# Mutational analysis of a minibinder against UPF0212 protein Mbur_0968

The starting design is a 64-residue minibinder that lays two helices across the strands of its target, the UPF0212 protein Mbur_0968 from Methanococcoides burtonii. All structures and effects described here are computed, and none has been confirmed by experiment.

Target sequence: MTNYHVTLEAAWLVRDVETADDAIGVAISEAGKRLNPKKLDFVEVDVGTTYCPACSEPFGSVFIAANTALVGLVLEMKVFDAESDEHASRIAKSVIGKALTDVPLNVVDVEEFD

Starting design: QSKFNRLFGLYAEEMLELIDRVDKEYEKRYKKSGKPFSINGVVIDKEEWEELQVYRKFFEALLQ

The predicted pose of the binder on its target:
Amino acid sequence: MTNYHVTLEAAWLVRDVETADDAIGVAISEAGKRLNPKKLDFVEVDVGTTYCPACSEPFGSVFIAANTALVGLVLEMKVFDAESDEHASRIAKSVIGKALTDVPLNVVDVEEFD
Amino acid sequence: QSKFNRLFGLYAEEMLELIDRVDKEYEKRYKKSGKPFSINGVVIDKEEWEELQVYRKFFEALLQ
């Protein structure tokens, strides 16, 4: 049994925003509001970075067109007493996925910690 | 390893549709008058339109 730090990425669609900065704030707030009722306030939420698919240079984390924005979020949580990194990944994805239904979500990193 | 491009690909068609709607308004309004215009409180000028073309290339690449 080992403890794991699990990192996930989510694609968040935000509507009715006028600026990229507002979209980021709304996405983080909306994610937090979904996590808090599930007693997941220990999950850390932040904005991520995307990379250009053609040149691999850093591109951005927010794409806004008119009043709709697509925001890349990074979520981090700790999973205690898991049987393996695969088990920790399944736990984190299940717990967060139930709170964030219909949000595209992937586990991107799993690391042991003491 | 990051999977944002994979996740964003799920929204690429919707984002491209939104960009296309702005393009149609840009052709009608800005190209004719040279003045900024507003869509639902968002001001669109040449610089904003050029940024949207960068986004278009990004989302088009995700669909390939």

In binder helix 1, Phe4, Leu7, Phe8, Tyr11 and Met15 cover a target surface that includes Glu9, Ala11, Phe63, Leu70, Gly72 and Pro104. In helix 2, Tyr55, Phe58 and Phe59 gather around target Phe63. Polar contacts border these side chains: the binder's N-terminal loop hydrogen-bonds to target Glu9 and Val108, binder Asn5 to the backbone of target Tyr51, and binder Glu14 forms a salt bridge with target Arg15. Each design is made from and compared with the parent, the best design up to that point.

(1) With p.Asn5Glu, p.Leu10Lys and p.Glu48Arg, the model predicts essentially unaltered binding. In binder helix 1, Glu5 loses the hydrogen bond to the backbone of target Tyr51, while Lys10 stays against target Pro104 and adds a hydrogen bond to the backbone of Asp102. Arg48, in helix 2, only grazes target Ile64. Gains and losses may cancel, but this design cannot separate them. The starting design remains the parent.

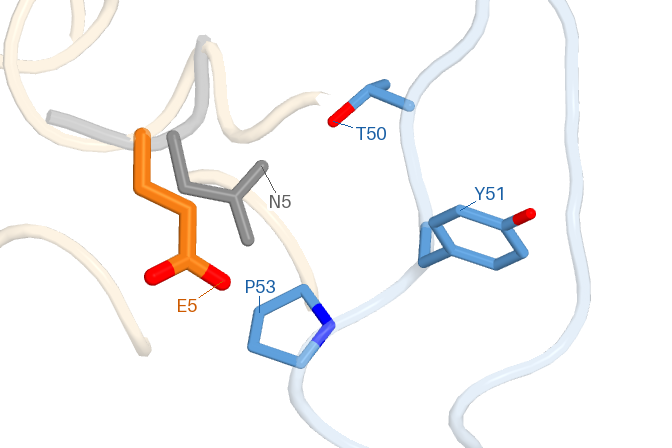
Binder p.Asn5Glu is shown with the old side chain in gray, the new one in orange, and target Thr50, Tyr51 and Pro53 in blue. These views use one predicted model apiece and draw its polar contacts as dashes; only those that persist from model to model count as bonds in the text.

(2) Together, p.Asn5Tyr, p.Leu7Trp and p.Phe58Lys likely make a far poorer binder than the parent. The model cannot place this design reliably, so only the old contacts are informative. Binder Asn5 bonds to target Tyr51, Leu7 fits among target Glu9, Ala10, Pro104 and Leu105, and Phe58 rests on target Pro53, Phe59 and Phe63. Added bulk in helix 1 or a charge in the hydrophobic patch of helix 2 could each be responsible. None of the mutations is kept.

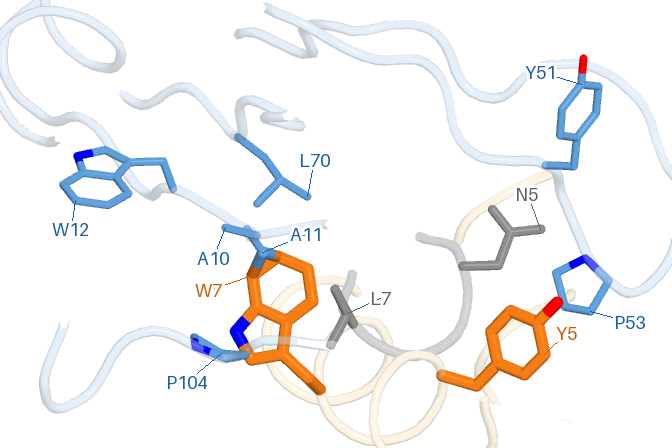
Binder p.Leu7Trp and p.Asn5Tyr are shown with target residues including Ala10, Ala11, Tyr51, Pro53 and Pro104.

(3) Carrying p.Tyr11Leu, p.Met15Leu and p.Leu18His, the binder is predicted to interact far more weakly than the parent, and its placement is again uncertain. The replaced residues form a stripe along helix 1: Tyr11 covers target Ala11, Leu13, Leu70 and Pro104, Met15 meets target Phe63 and Leu70, and Leu18 meets target Thr68. Shorter or more polar side chains probably fill this surface less well, though no single mutation can be blamed. The parent is retained.

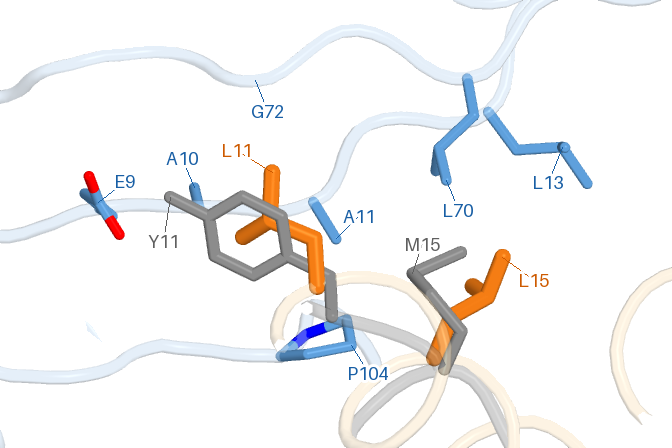
Binder p.Tyr11Leu and p.Met15Leu are shown near target Ala11, Leu13, Leu70 and Pro104, with the old binder overlaid on the new pose.

(4) The p.Asn5Leu variant shows poorer predicted binding. The amide of binder Asn5 hydrogen-bonds to the backbone of target Tyr51, whereas leucine has no polar group and only brushes target Thr50 and Tyr51. This exposed stretch of backbone appears to need a hydrogen-bonding partner more than a hydrophobic neighbor. The mutation is dropped.

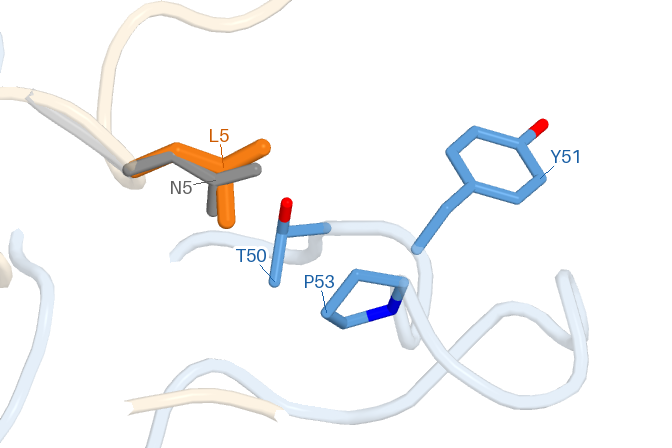
Binder p.Asn5Leu is shown with target Thr50, Tyr51 and Pro53.

(5) In the model, p.Phe4Tyr probably leaves binding about as tight as the parent's. The contacts nevertheless change. Binder Phe4 lies against target Glu9, Gly48, Thr50 and Gly72 through Val74, but Tyr4 moves to target Tyr51 and Pro53. The binder's N-terminal loop exchanges its hydrogen bonds to target Glu9 for others to Thr50 and Tyr51. The added hydroxyl may fit the original site poorly, with the rearrangement compensating. The parent is unchanged.

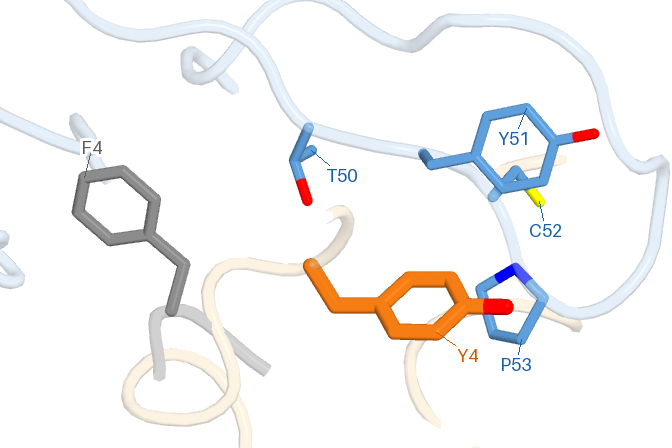
Binder p.Phe4Tyr is shown with target Thr50, Tyr51, Cys52 and Pro53, with the old binder overlaid on the new pose.

(6) For p.Tyr55Phe, the model predicts improved binding. In helix 2, Tyr55 contacts target Phe59 and Phe63, and Phe55 keeps the contact with Phe63. No new contact explains the gain, but removing the hydroxyl plausibly avoids the cost of partly burying a polar group against a hydrophobic patch. This design becomes the parent.

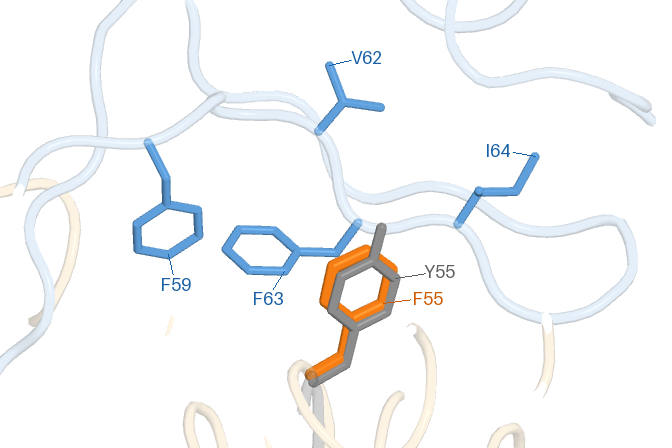
Binder p.Tyr55Phe is shown with target Phe59, Val62, Phe63 and Ile64.

(7) With p.Gln1Val, the design is likely a poorer binder than the parent. Binder Gln1 makes a backbone-to-backbone hydrogen bond with target Val108, while Val1 has no lasting contact, and the bond from binder Asn5 to target Tyr51 also disappears. Since valine has the same backbone groups, its branched side chain may act indirectly by changing how the terminal loop lies. Gln1 stays.

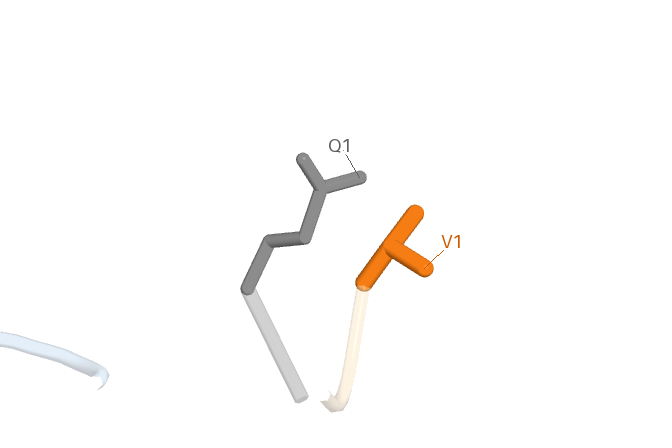
Binder p.Gln1Val is shown with no target residue close enough to be drawn.

(8) Carrying p.Glu48Arg, the binder is expected to form a slightly stronger interaction than the parent. Glu48 in helix 2 has no persistent target contact, and Arg48 just reaches target Glu18 and Ala66. A positive charge in place of a negative one near target Glu18 could account for the small gain, despite the loss of a hydrogen bond from binder Asn40 to target Asn67. The mutation is carried forward.

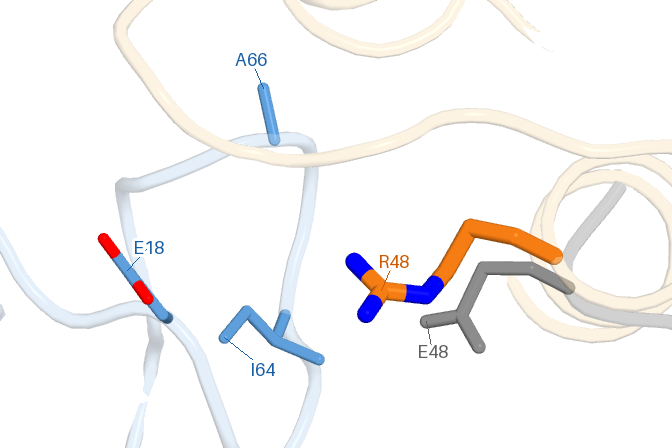
Binder p.Glu48Arg is shown with target Glu18, Ile64 and Ala66.

(9) The p.Lys28Glu variant shows essentially unchanged binding in the model. Binder position 28 lies far along helix 1, where neither lysine nor glutamate holds a contact with the target. The charge reversal is presumably too remote to matter, and it is not kept.

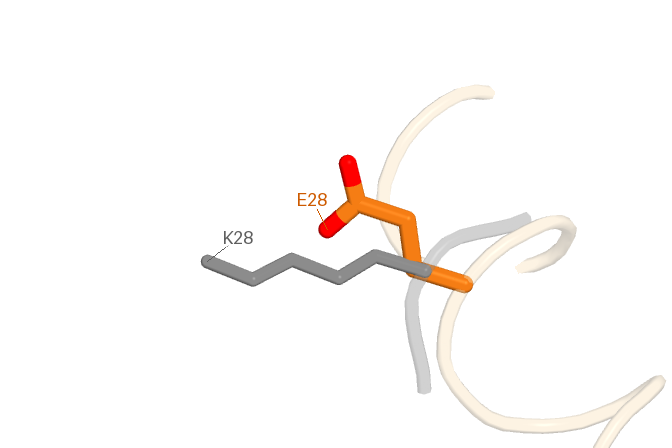
Binder p.Lys28Glu is shown with no target residue within drawing distance.

(10) The reversion p.Phe55Tyr is predicted to leave the binder less tightly bound. In the parent, Phe55 touches target Phe59, Phe63 and Ile64, of which Tyr55 retains only Phe63. A new hydrogen bond from binder Arg48 to the backbone of target Ile64 does not make up the difference. The result agrees with design 6 and suggests that this patch prefers a ring without a hydroxyl. Phe55 is retained.

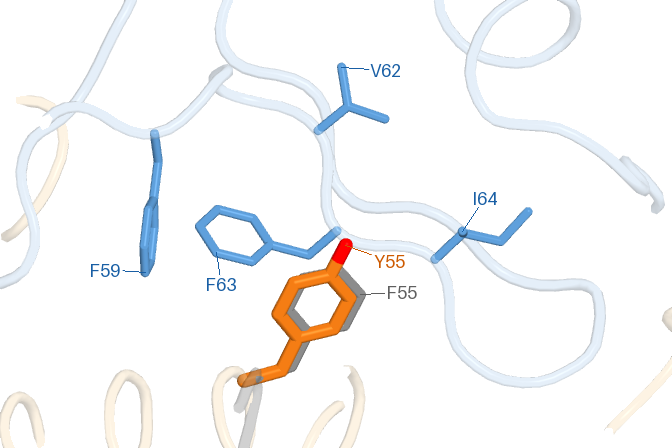
Binder p.Phe55Tyr is shown with target Phe59, Val62, Phe63 and Ile64.

(11) For p.Phe4Leu, p.Gly9Lys and p.Glu13Asp, the model output is improved binding. Binder Leu4 keeps the backbone hydrogen bond to target Glu9 and the packing against Glu9, Gly48 and Gly72, but meets Thr50 in place of Thr49, Leu73 and Val74. Binder Ser2 gains a hydrogen bond to the backbone of target Thr49. Binder positions 9 and 13 have no stable target contact before or after. Leucine may fit the site better, and replacing glycine may steady helix 1, but neither effect is isolated. All three mutations enter the new parent.

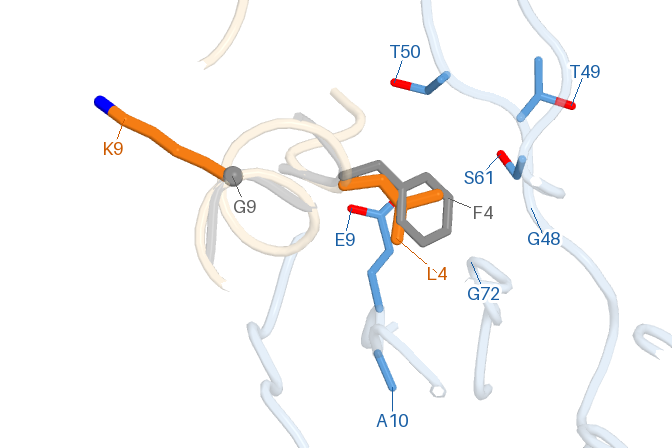
Binder p.Phe4Leu and p.Gly9Lys are shown with target residues including Glu9, Gly48, Thr49, Thr50 and Gly72.

(12) With p.Asn5Val, the design is likely a slightly poorer binder than the parent. Binder Asn5 now hydrogen-bonds to both target Thr50 and the backbone of Tyr51. Valine can make neither bond and only skims these residues and Pro53. As with leucine, light hydrophobic contact seems an inadequate substitute, and Asn5 stays.

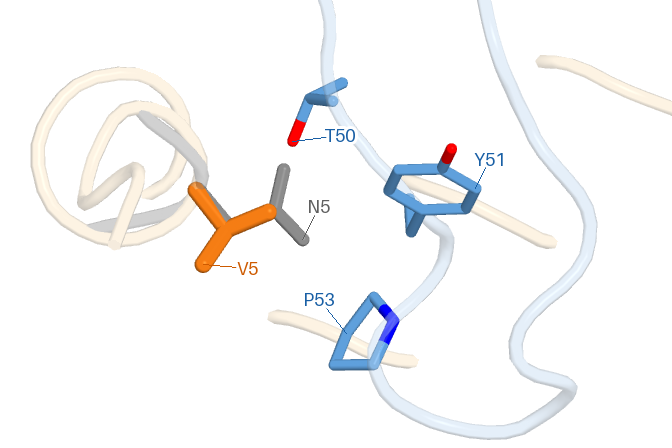
Binder p.Asn5Val is shown with target Thr50, Tyr51 and Pro53.

(13) Carrying p.Lys3Tyr, the binder forms a modelled interaction slightly weaker than the parent's. Tyr3, in the N-terminal loop, preserves the backbone hydrogen bond to target Glu9 and extends the packing from target Val108 to Asn106 and Val107. Elsewhere, binder Ser2 loses its bond to target Thr49, while binder Asn40 gains bonds to target Asn67. These mixed changes do not clearly explain the small decline. The mutation is dropped.

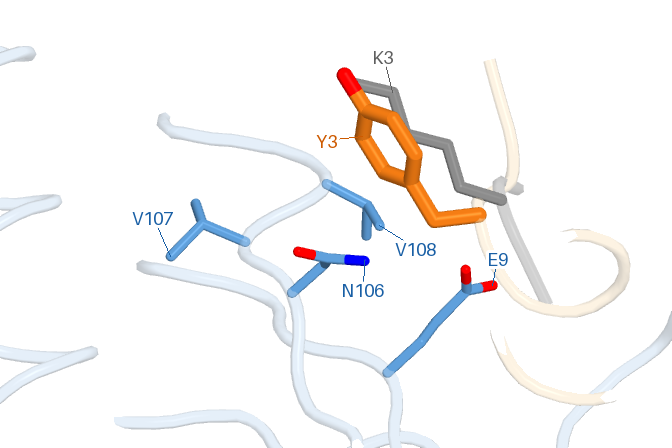
Binder p.Lys3Tyr is shown with target Glu9, Asn106, Val107 and Val108.

(14) The p.Glu14Leu variant shows far poorer predicted binding. The salt bridge to target Arg15 is lost and the binder adopts a different pose. Leu14 lies on target Glu9 through Ala11 and Pro104 through Asn106, much of which is normally covered by binder Leu7. An extra hydrophobic residue at the edge of the binding face may encourage this alternative, less favorable placement. The parent is retained.

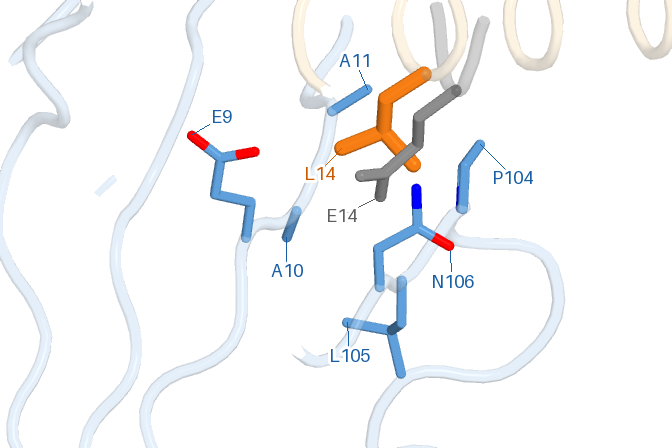
Binder p.Glu14Leu is shown with target Glu9 through Ala11 and Pro104 through Asn106, with the old binder overlaid on the new pose.

(15) According to the model, p.Leu4Arg probably leaves the binder less tightly bound. Arg4 still touches target Glu9 and reaches Val108, but it gives up leucine's packing against target Gly48, Thr50 and Gly72. Hydrogen bonds to target Glu9 from binder positions 2, 3 and 4 are also lost. Although opposite in charge to Glu9, arginine appears unable to seat the start of helix 1 as leucine does. Leu4 stays.

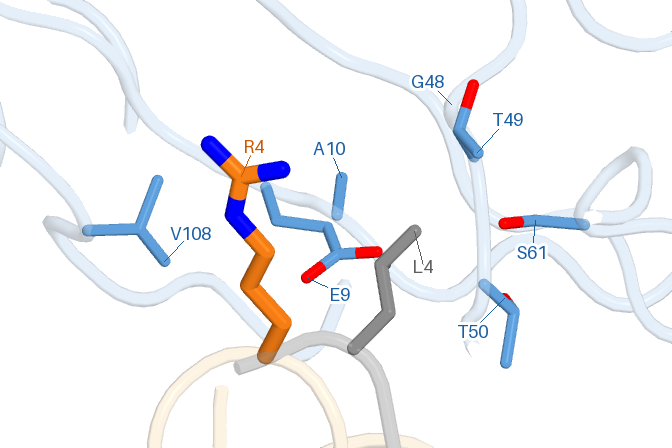
Binder p.Leu4Arg is shown with target residues including Glu9, Gly48, Thr50 and Val108.

(16) For p.Glu14Asp, the model predicts slightly improved binding. The shorter Asp14 in helix 1 loses the salt bridge to target Arg15 and forms no lasting contact in its place, so the contacts do not explain the gain. The bridge is apparently dispensable, which suggests that design 14 suffers more from adding leucine than from losing the charge pair. This design becomes the parent.

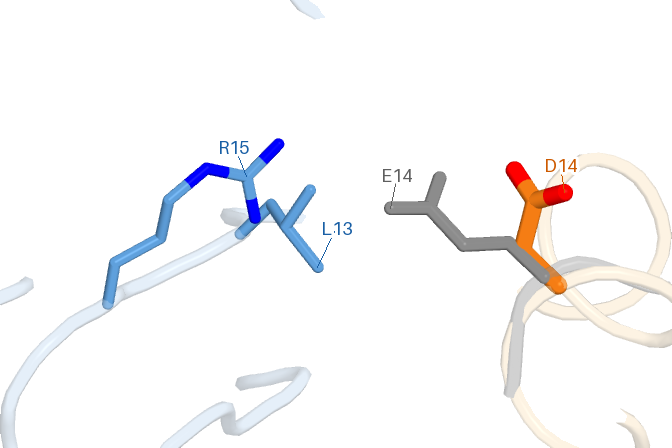
Binder p.Glu14Asp is shown with target Leu13 and Arg15.

(17) On its own, p.Asn5Glu likely makes a poorer binder than the parent. Binder Asn5 hydrogen-bonds to target Thr50 and the backbone of Tyr51 and also rests against Tyr51, whereas Glu5 has only a glancing contact with Thr50. Glutamate is longer and lacks the amide's hydrogen-bond donor, which probably makes it a poor match. The accompanying mutations in design 1 may have masked this cost. The mutation is not kept.

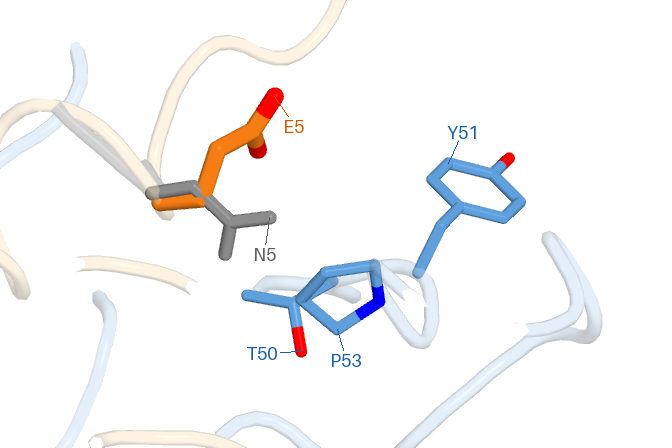
Binder p.Asn5Glu is shown with target Thr50, Tyr51 and Pro53.

The best design overall is design 16, which carries p.Phe4Leu, p.Gly9Lys, p.Glu13Asp, p.Glu14Asp, p.Glu48Arg and p.Tyr55Phe. It is predicted to bind far better than the starting design, and its interface is modelled with confidence.

Final design: QSKLNRLFKLYADDMLELIDRVDKEYEKRYKKSGKPFSINGVVIDKERWEELQVFRKFFEALLQ

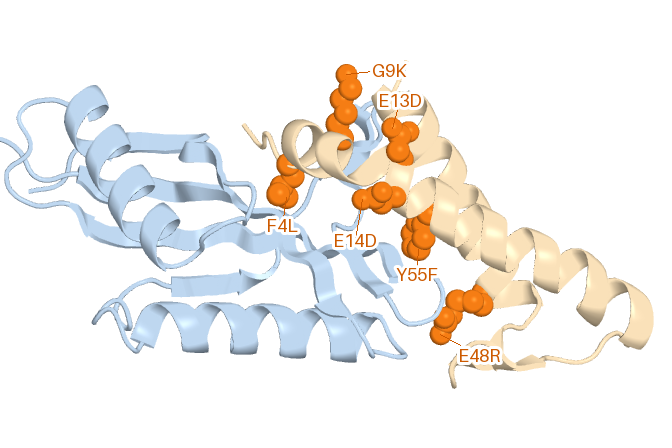
The whole final complex is shown with the target in pale blue, the binder in pale orange, and the side chains that differ from the start as orange spheres.

Against this target, the predictions favor a hydrophobic face built from two helices. In helix 1, Leu4, Leu7, Phe8, Tyr11, Met15 and Leu18 cover the target surface around Ala11, Thr68, Leu70, Gly72 and Pro104. In helix 2, Phe55, Phe58 and Phe59 surround target Phe63, and phenylalanine is preferred to tyrosine at position 55. Support for binder positions 7, 11, 15, 18 and 58 comes from contacts and combined mutations, and that for positions 8 and 59 from contacts alone. Position 4 accepts leucine or an aromatic ring, while arginine fares worse than leucine.

At the margins, the predictions favor binder Asn5 for its hydrogen bonds to target Thr50 and Tyr51, an unaltered N-terminal loop beside target Glu9, and, slightly, Arg48 near target Glu18, whose backbone it hydrogen-bonds in the final model. Binder position 14 does best with an acidic side chain, with aspartate narrowly ahead and no salt bridge required. The changes they most disfavor are leucine at position 14 and the combined replacements of core hydrophobic residues in designs 2 and 3. Smaller predicted penalties argue against leucine, valine or glutamate at position 5, valine at position 1 and tyrosine at position 3.